Client: The target is the probable transcription termination protein NusA from Halobacteria: MTLRLTEEEMRYMSLFERMTDAVVRDCIEHDDTVVFVVDSGEMGKAIGKGGANIDRVRRSIDREVEVVEFSDDEAEFVANAFQPAAIEEVEVVDENGGKVAYVDVDDTDKGLAIGKEGENIAKAKELARRHYEFDDIVLS

The starting minibinder is: GKPPVKVNANVKREEGKIVVELNLIPPEKERKAALKMVPEDVRIAIKTFEYLVKEGIEVNTENFQKEYERRLQ

Co-folded model of the target and the binder:
Amino acid sequence: MTLRLTEEEMRYMSLFERMTDAVVRDCIEHDDTVVFVVDSGEMGKAIGKGGANIDRVRRSIDREVEVVEFSDDEAEFVANAFQPAAIEEVEVVDENGGKVAYVDVDDTDKGLAIGKEGENIAKAKELARRHYEFDDIVLS
Amino acid sequence: GKPPVKVNANVKREEGKIVVELNLIPPEKERKAALKMVPEDVRIAIKTFEYLVKEGIEVNTENFQKEYERRLQ
């Protein structure tokens, strides 16, 4: 497992932990958004009461911020990476020596799962690759 | 206790920016233990980076790995 961290991502993670007291595992910059991956059970600290912590982080770095909860179950982690889209099921399949996640999304949420110009599914693919070495994600 | 996974850091420069690659090499039978240690490994890496910058020490693989290992003790 390899984590590639830029100096900016490391600075963001240091600030995030200081402001939220949540345990952080990763940070990526995706388009205009900074995405933090927090350890399982840490979302309450990351968000804070009434969103106070995450709002403070957003103001401090002056960027869009998203938070994804880590899971030691790779299928659950893939589903978490798609929030707020409602994921019905994730099936992990070995295809041609590569690992692929087949994600079942309710028809009404497919647009949300893909995101504007595909940015949400691209984010989910990057997180899945970084943490679990998925080669692809397919919406079914 | 000691983590079952040894972290090998590699420091690169890309477009003038510092990039740290943390390579977690899990034991064949202890992948879950490696995943559990990731937050600790990341925290130590961030502290290492901050220290080298603050002290004006060149951020390269040798200096990073040396300071990283010191913080594990």

Consultant: All structures and changes in binding here are predicted, not measured.

Client: How would you classify the predicted effect of P39N/V42M on affinity?

Consultant: Strongly detrimental. In the binder's first helix, Pro39 rests against target Val23 and Arg25, and Val42 against target Met13. The candidate has no reliable docked structure. A polar or longer side chain may fit poorly here, but either change could be responsible.

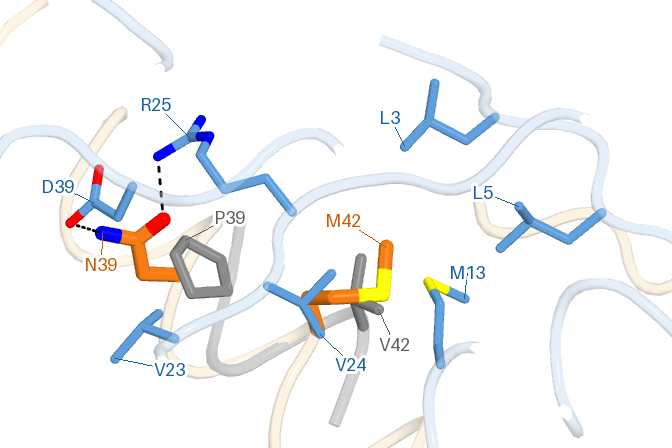
P39N/V42M near target Met13, Val23 and Arg25, with old side chains gray, new ones orange and target residues blue. Each close-up shows one of several predicted models, with close polar atoms joined by dashes; the text follows the consensus of the predictions, so the two can differ.

Client: Is the L24I candidate expected to bind worse?

Consultant: Yes, worse. This second-strand position keeps its backbone hydrogen bond with target Met1 but stops packing against it. Isoleucine branches closer to the backbone, which may limit its reach in this template.

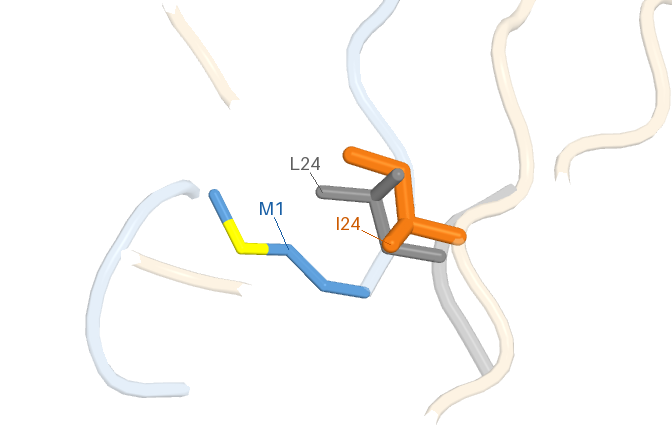
L24I beside target Met1.

Client: Would K17Q/L35D strengthen the predicted grip?

Consultant: No, it stays roughly where it was. On the second strand, Lys17 only grazes target Glu7, whereas glutamine packs there and hydrogen-bonds to target Thr6. The helix, now carrying Asp35, loses its backbone bond to target Arg25 and some packing. These effects may cancel.

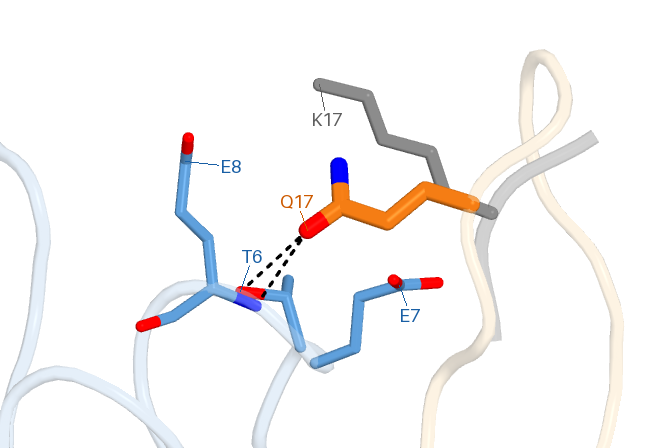
K17Q with target Thr6, Glu7 and Glu8.

Client: Say we engineer in N23T/R31K. Gain, loss or no real change?

Consultant: A predicted gain, making this the template. Threonine, well suited to strands, keeps Asn23's hydrogen bond to target Thr2. In the helix, Arg31 sits near the positive target Lys99, while Lys31 makes no lasting contact, perhaps easing repulsion. Binder Lys36 also gains packing against target Phe70 and Tyr132. Neither change can be credited alone.

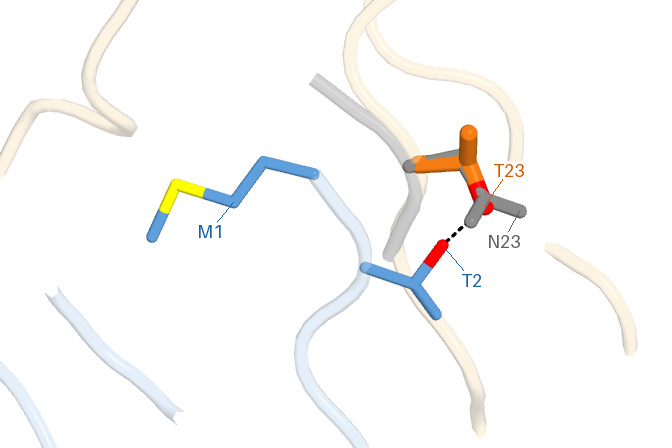
N23T beside target Met1 and Thr2.

Client: Is the binder improved by I18E?

Consultant: It appears not; predicted binding worsens greatly. The second strand keeps its backbone bonds to target Glu7, but isoleucine's packing gives way to one negative charge beside another. That repulsion and lost packing probably outweigh the salt bridges gained elsewhere.

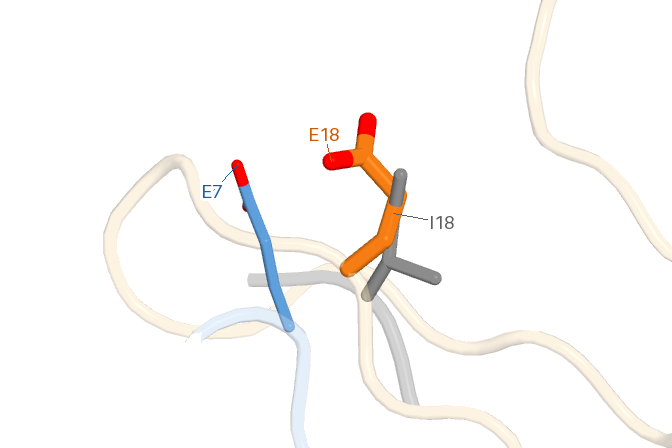
I18E next to target Glu7.

Client: How would you classify T23Q?

Consultant: Neutral, as modelled. Glutamine gives up the strand's side-chain hydrogen bond to target Thr2 and only brushes the target, so that bond seems dispensable. Thr23 stays.

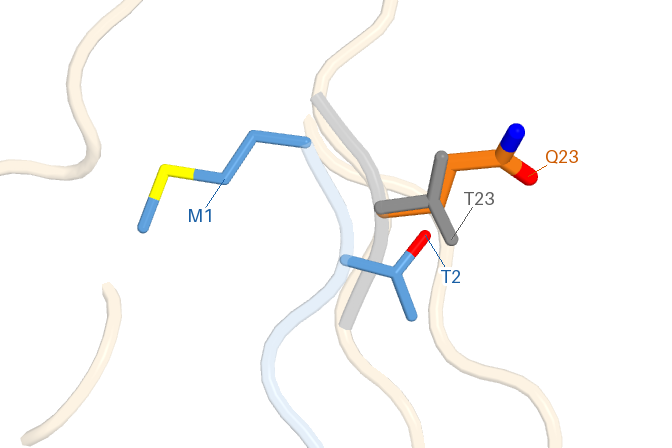
T23Q with target Met1 and Thr2.

Client: Is the E14Q/V19L candidate expected to bind worse?

Consultant: Yes, worse. Removing Glu14's charge on the first strand ends its salt bridge with target Arg4. On the second, Leu19 keeps valine's contacts with target Arg4 and Thr6 and adds target Leu5. The lost bridge or leucine's weaker preference for strands could be the cause.

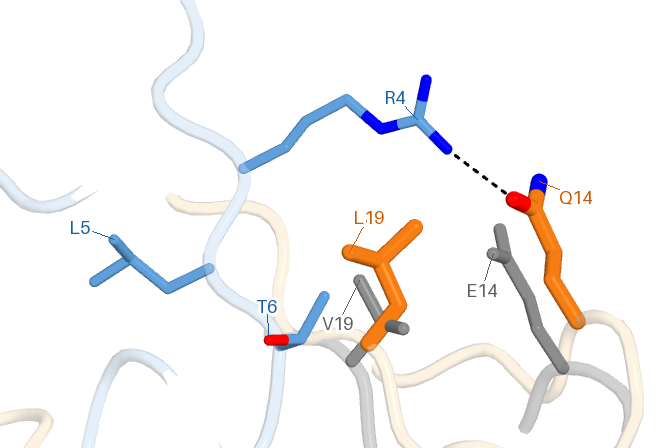
E14Q/V19L with target Arg4, Leu5 and Thr6.

Client: Would T23F/K36W strengthen the grip?

Consultant: No, the predicted grip weakens. Phe23 lies against target Thr2 without threonine's hydrogen bond. In the helix, Trp36 keeps lysine's contact with target Tyr132 but loses target Phe70, and binder Val42 leaves target Met13. The bulky rings may displace the helix.

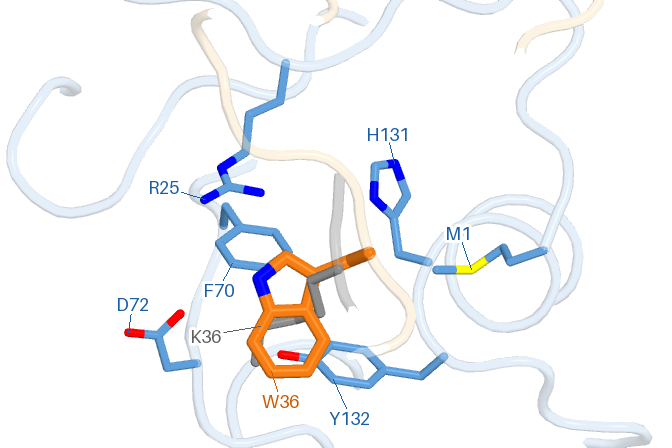
K36W near target Phe70 and Tyr132.

Client: Say we introduce V19N/M37L. What happens to binding?

Consultant: A predicted loss, which the contacts don't explain. Asn19 still touches target Arg4 and Thr6, and in the helix Leu37, like methionine, meets target Leu3 and Arg25. Asparagine may support the strand less well than valine.

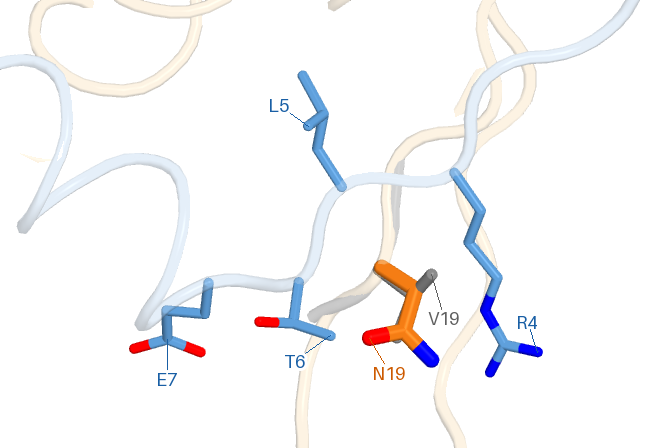
V19N with target Arg4 and Thr6.

Client: Is the binder improved by E14Y/I46L?

Consultant: It appears not; predicted binding is about the same. Tyr14 only skims target Arg4, so the salt bridge seems replaceable, at least in this pair. Helix position 46 stays hydrophobic and on target Met13, trading target Ser14 for Met10.

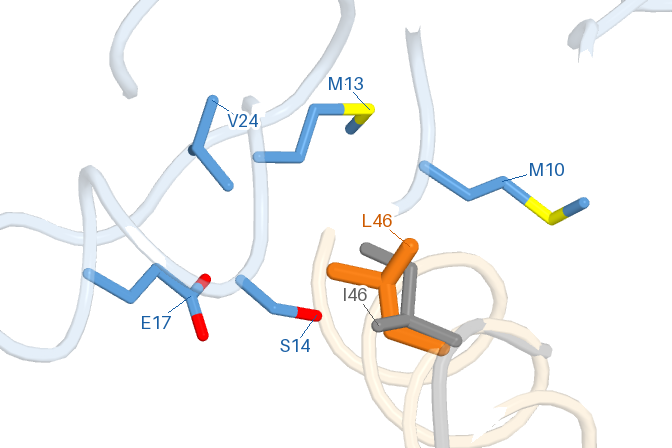
I46L near target Met10, Met13 and Ser14.

Client: How would you classify L22E/K36M?

Consultant: Strongly detrimental in the prediction, with no dependable binding arrangement. In the template, Leu22 pairs backbones with target Leu3, and Lys36 lies against target Phe70 and Tyr132. A charge midway along the pairing strand is a plausible cause, though the two changes aren't separated.

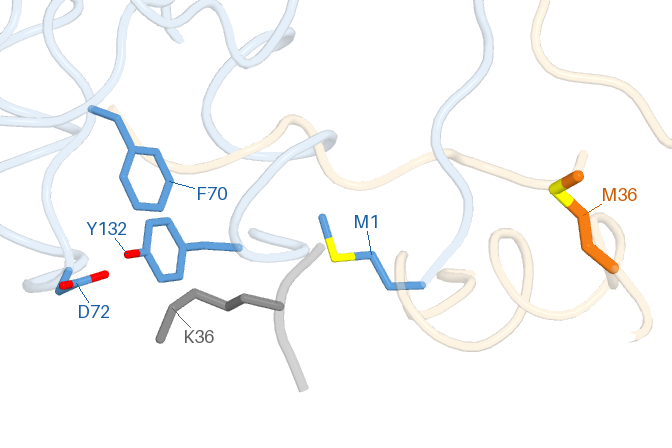
K36M laid onto the template's pose, near target Phe70 and Tyr132.

Client: Is the M37K candidate expected to bind worse?

Consultant: No, about equally. Lysine loses methionine's packing on target Leu3 and backbone bond to target Arg25, and binder Lys36 leaves its aromatic partners. Binder Leu35 and Val38 pick up target Arg25 instead, suggesting this stretch of helix can rearrange at little cost.

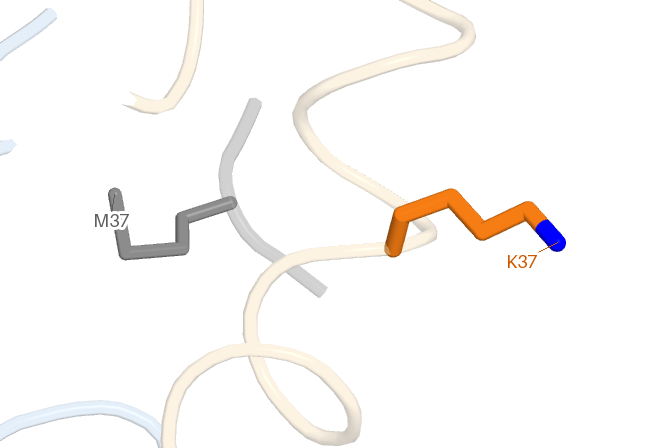
M37K with the old binder laid onto the new pose, and no target residue close enough to draw.

Client: Would P26Y strengthen the grip?

Consultant: Yes, it strengthens predicted binding and joins the template. This loop proline has no stable target contact, and tyrosine only grazes target Met1, so the benefit may be indirect. Replacing rigid proline could let the helix resettle: binder Leu35 now contacts target Met1 and Arg25, while binder Lys36 loses target Phe70 and Tyr132.

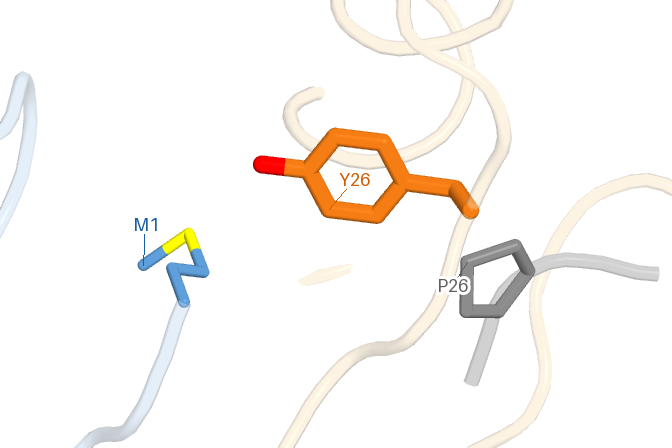
P26Y near target Met1.

Client: Say we engineer in L24I/L35V. Gain, loss or no real change?

Consultant: A predicted loss. Ile24 retains both its backbone bond and its packing with target Met1. Val35 keeps the backbone bond to target Arg25 but exchanges target Met1 and Tyr132 for Phe70. Valine is shorter and less suited to helices, which may matter, though Ile24 could contribute.

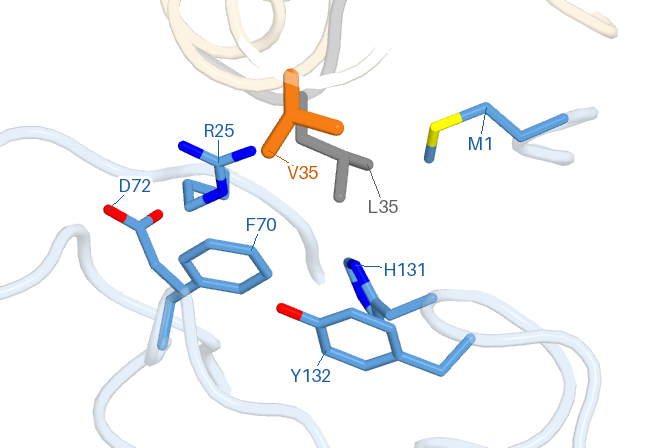
L35V among target Met1, Arg25, Phe70 and Tyr132.

Client: Is the binder improved by L24I/D41I?

Consultant: It appears so: predicted binding improves, and both changes enter the template. The contacts don't show why. Ile24 holds target Met1 as leucine does, and helix position 41 has no persistent target contact either way. Since L24I loses in its earlier settings, Ile41 may be helping, perhaps by stabilizing the helix, but it isn't tried alone.

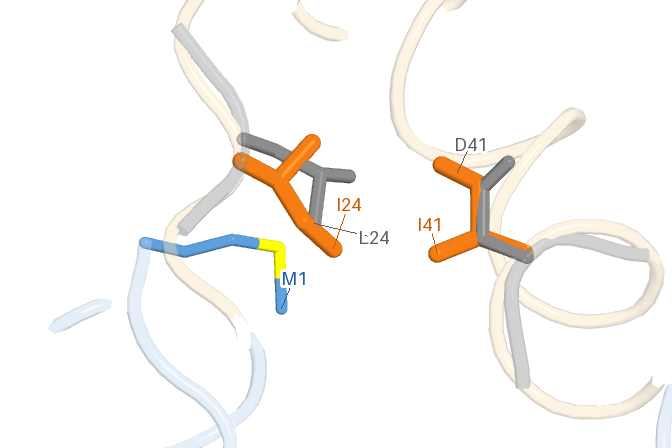
L24I/D41I, with target Met1.

Client: How would you classify V19F/V42M?

Consultant: Detrimental, as computed. Phe19 adds target Thr6 to its Arg4 contact, and Met42 reaches beyond target Met13 to Leu5 and Arg25. Yet binder Ile18 loses a hydrogen bond to target Glu7, and binder Ile46 loses target Met10. The larger side chains may push their neighbors out of place.

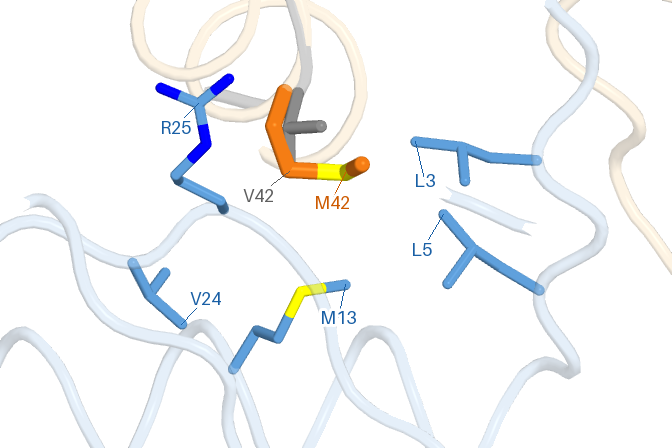
V42M near target Leu5, Met13 and Arg25.

Client: Is the E21Q candidate expected to bind worse?

Consultant: No, about equally, so the template stands. This second-strand side chain shifts its packing from target Arg4 to Thr2, and its charge seems unnecessary.

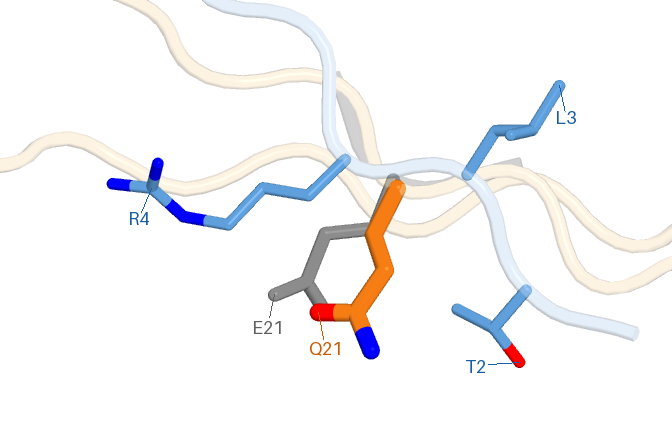
E21Q with target Thr2, Leu3 and Arg4.

Client: Which design is best overall?

Consultant: The one carrying N23T/L24I/P26Y/R31K/D41I, predicted to bind far better than the start, with a confidently modelled interface: GKPPVKVNANVKREEGKIVVELTIIYPEKEKKAALKMVPEIVRIAIKTFEYLVKEGIEVNTENFQKEYERRLQ

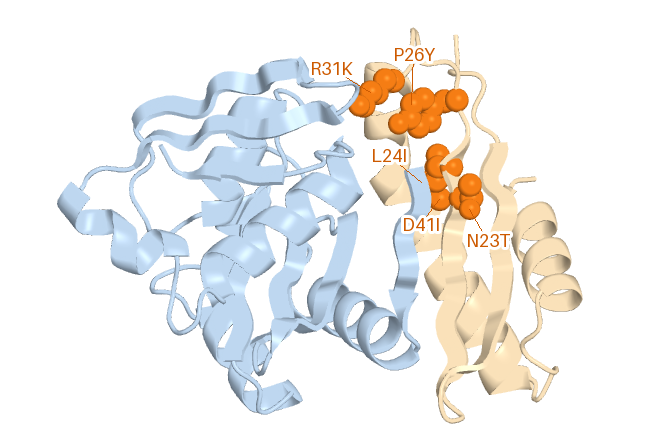
The final complex, with the target pale blue, the binder pale orange and side chains that differ from the start as orange spheres.

Client: What does this target want from a binder?

Consultant: The predictions favor a strand whose backbone pairs with the target's N-terminal stretch: binder Ile18, Val20, Leu22 and Ile24 with target Glu7, Leu5, Leu3 and Met1. Those side chains are best kept hydrophobic, with no acid at 18 and probably none at 22. Valine looks preferable at 19, although its replacements all come paired with other changes. Positions 21 and 23 tolerate glutamine, and binder Glu14's bridge to target Arg4 seems optional.

On the helix, they favor modestly sized nonpolar side chains: Leu35 against target Phe70 and Tyr132, Pro39 against target Val23 and Arg25, and Val42 and Ile46 on the patch formed by target Met10 and Met13. Binder Phe49 also covers target Met10, while binder Arg43 and Glu50 supply polar links to target Glu17 and Ser14. Extra bulk at 19, 36 or 42 appears only in candidates that lose, even when it adds contacts. Finally, the predictions favor tyrosine over proline at loop position 26, so positions at the fringe of the interface deserve attention too.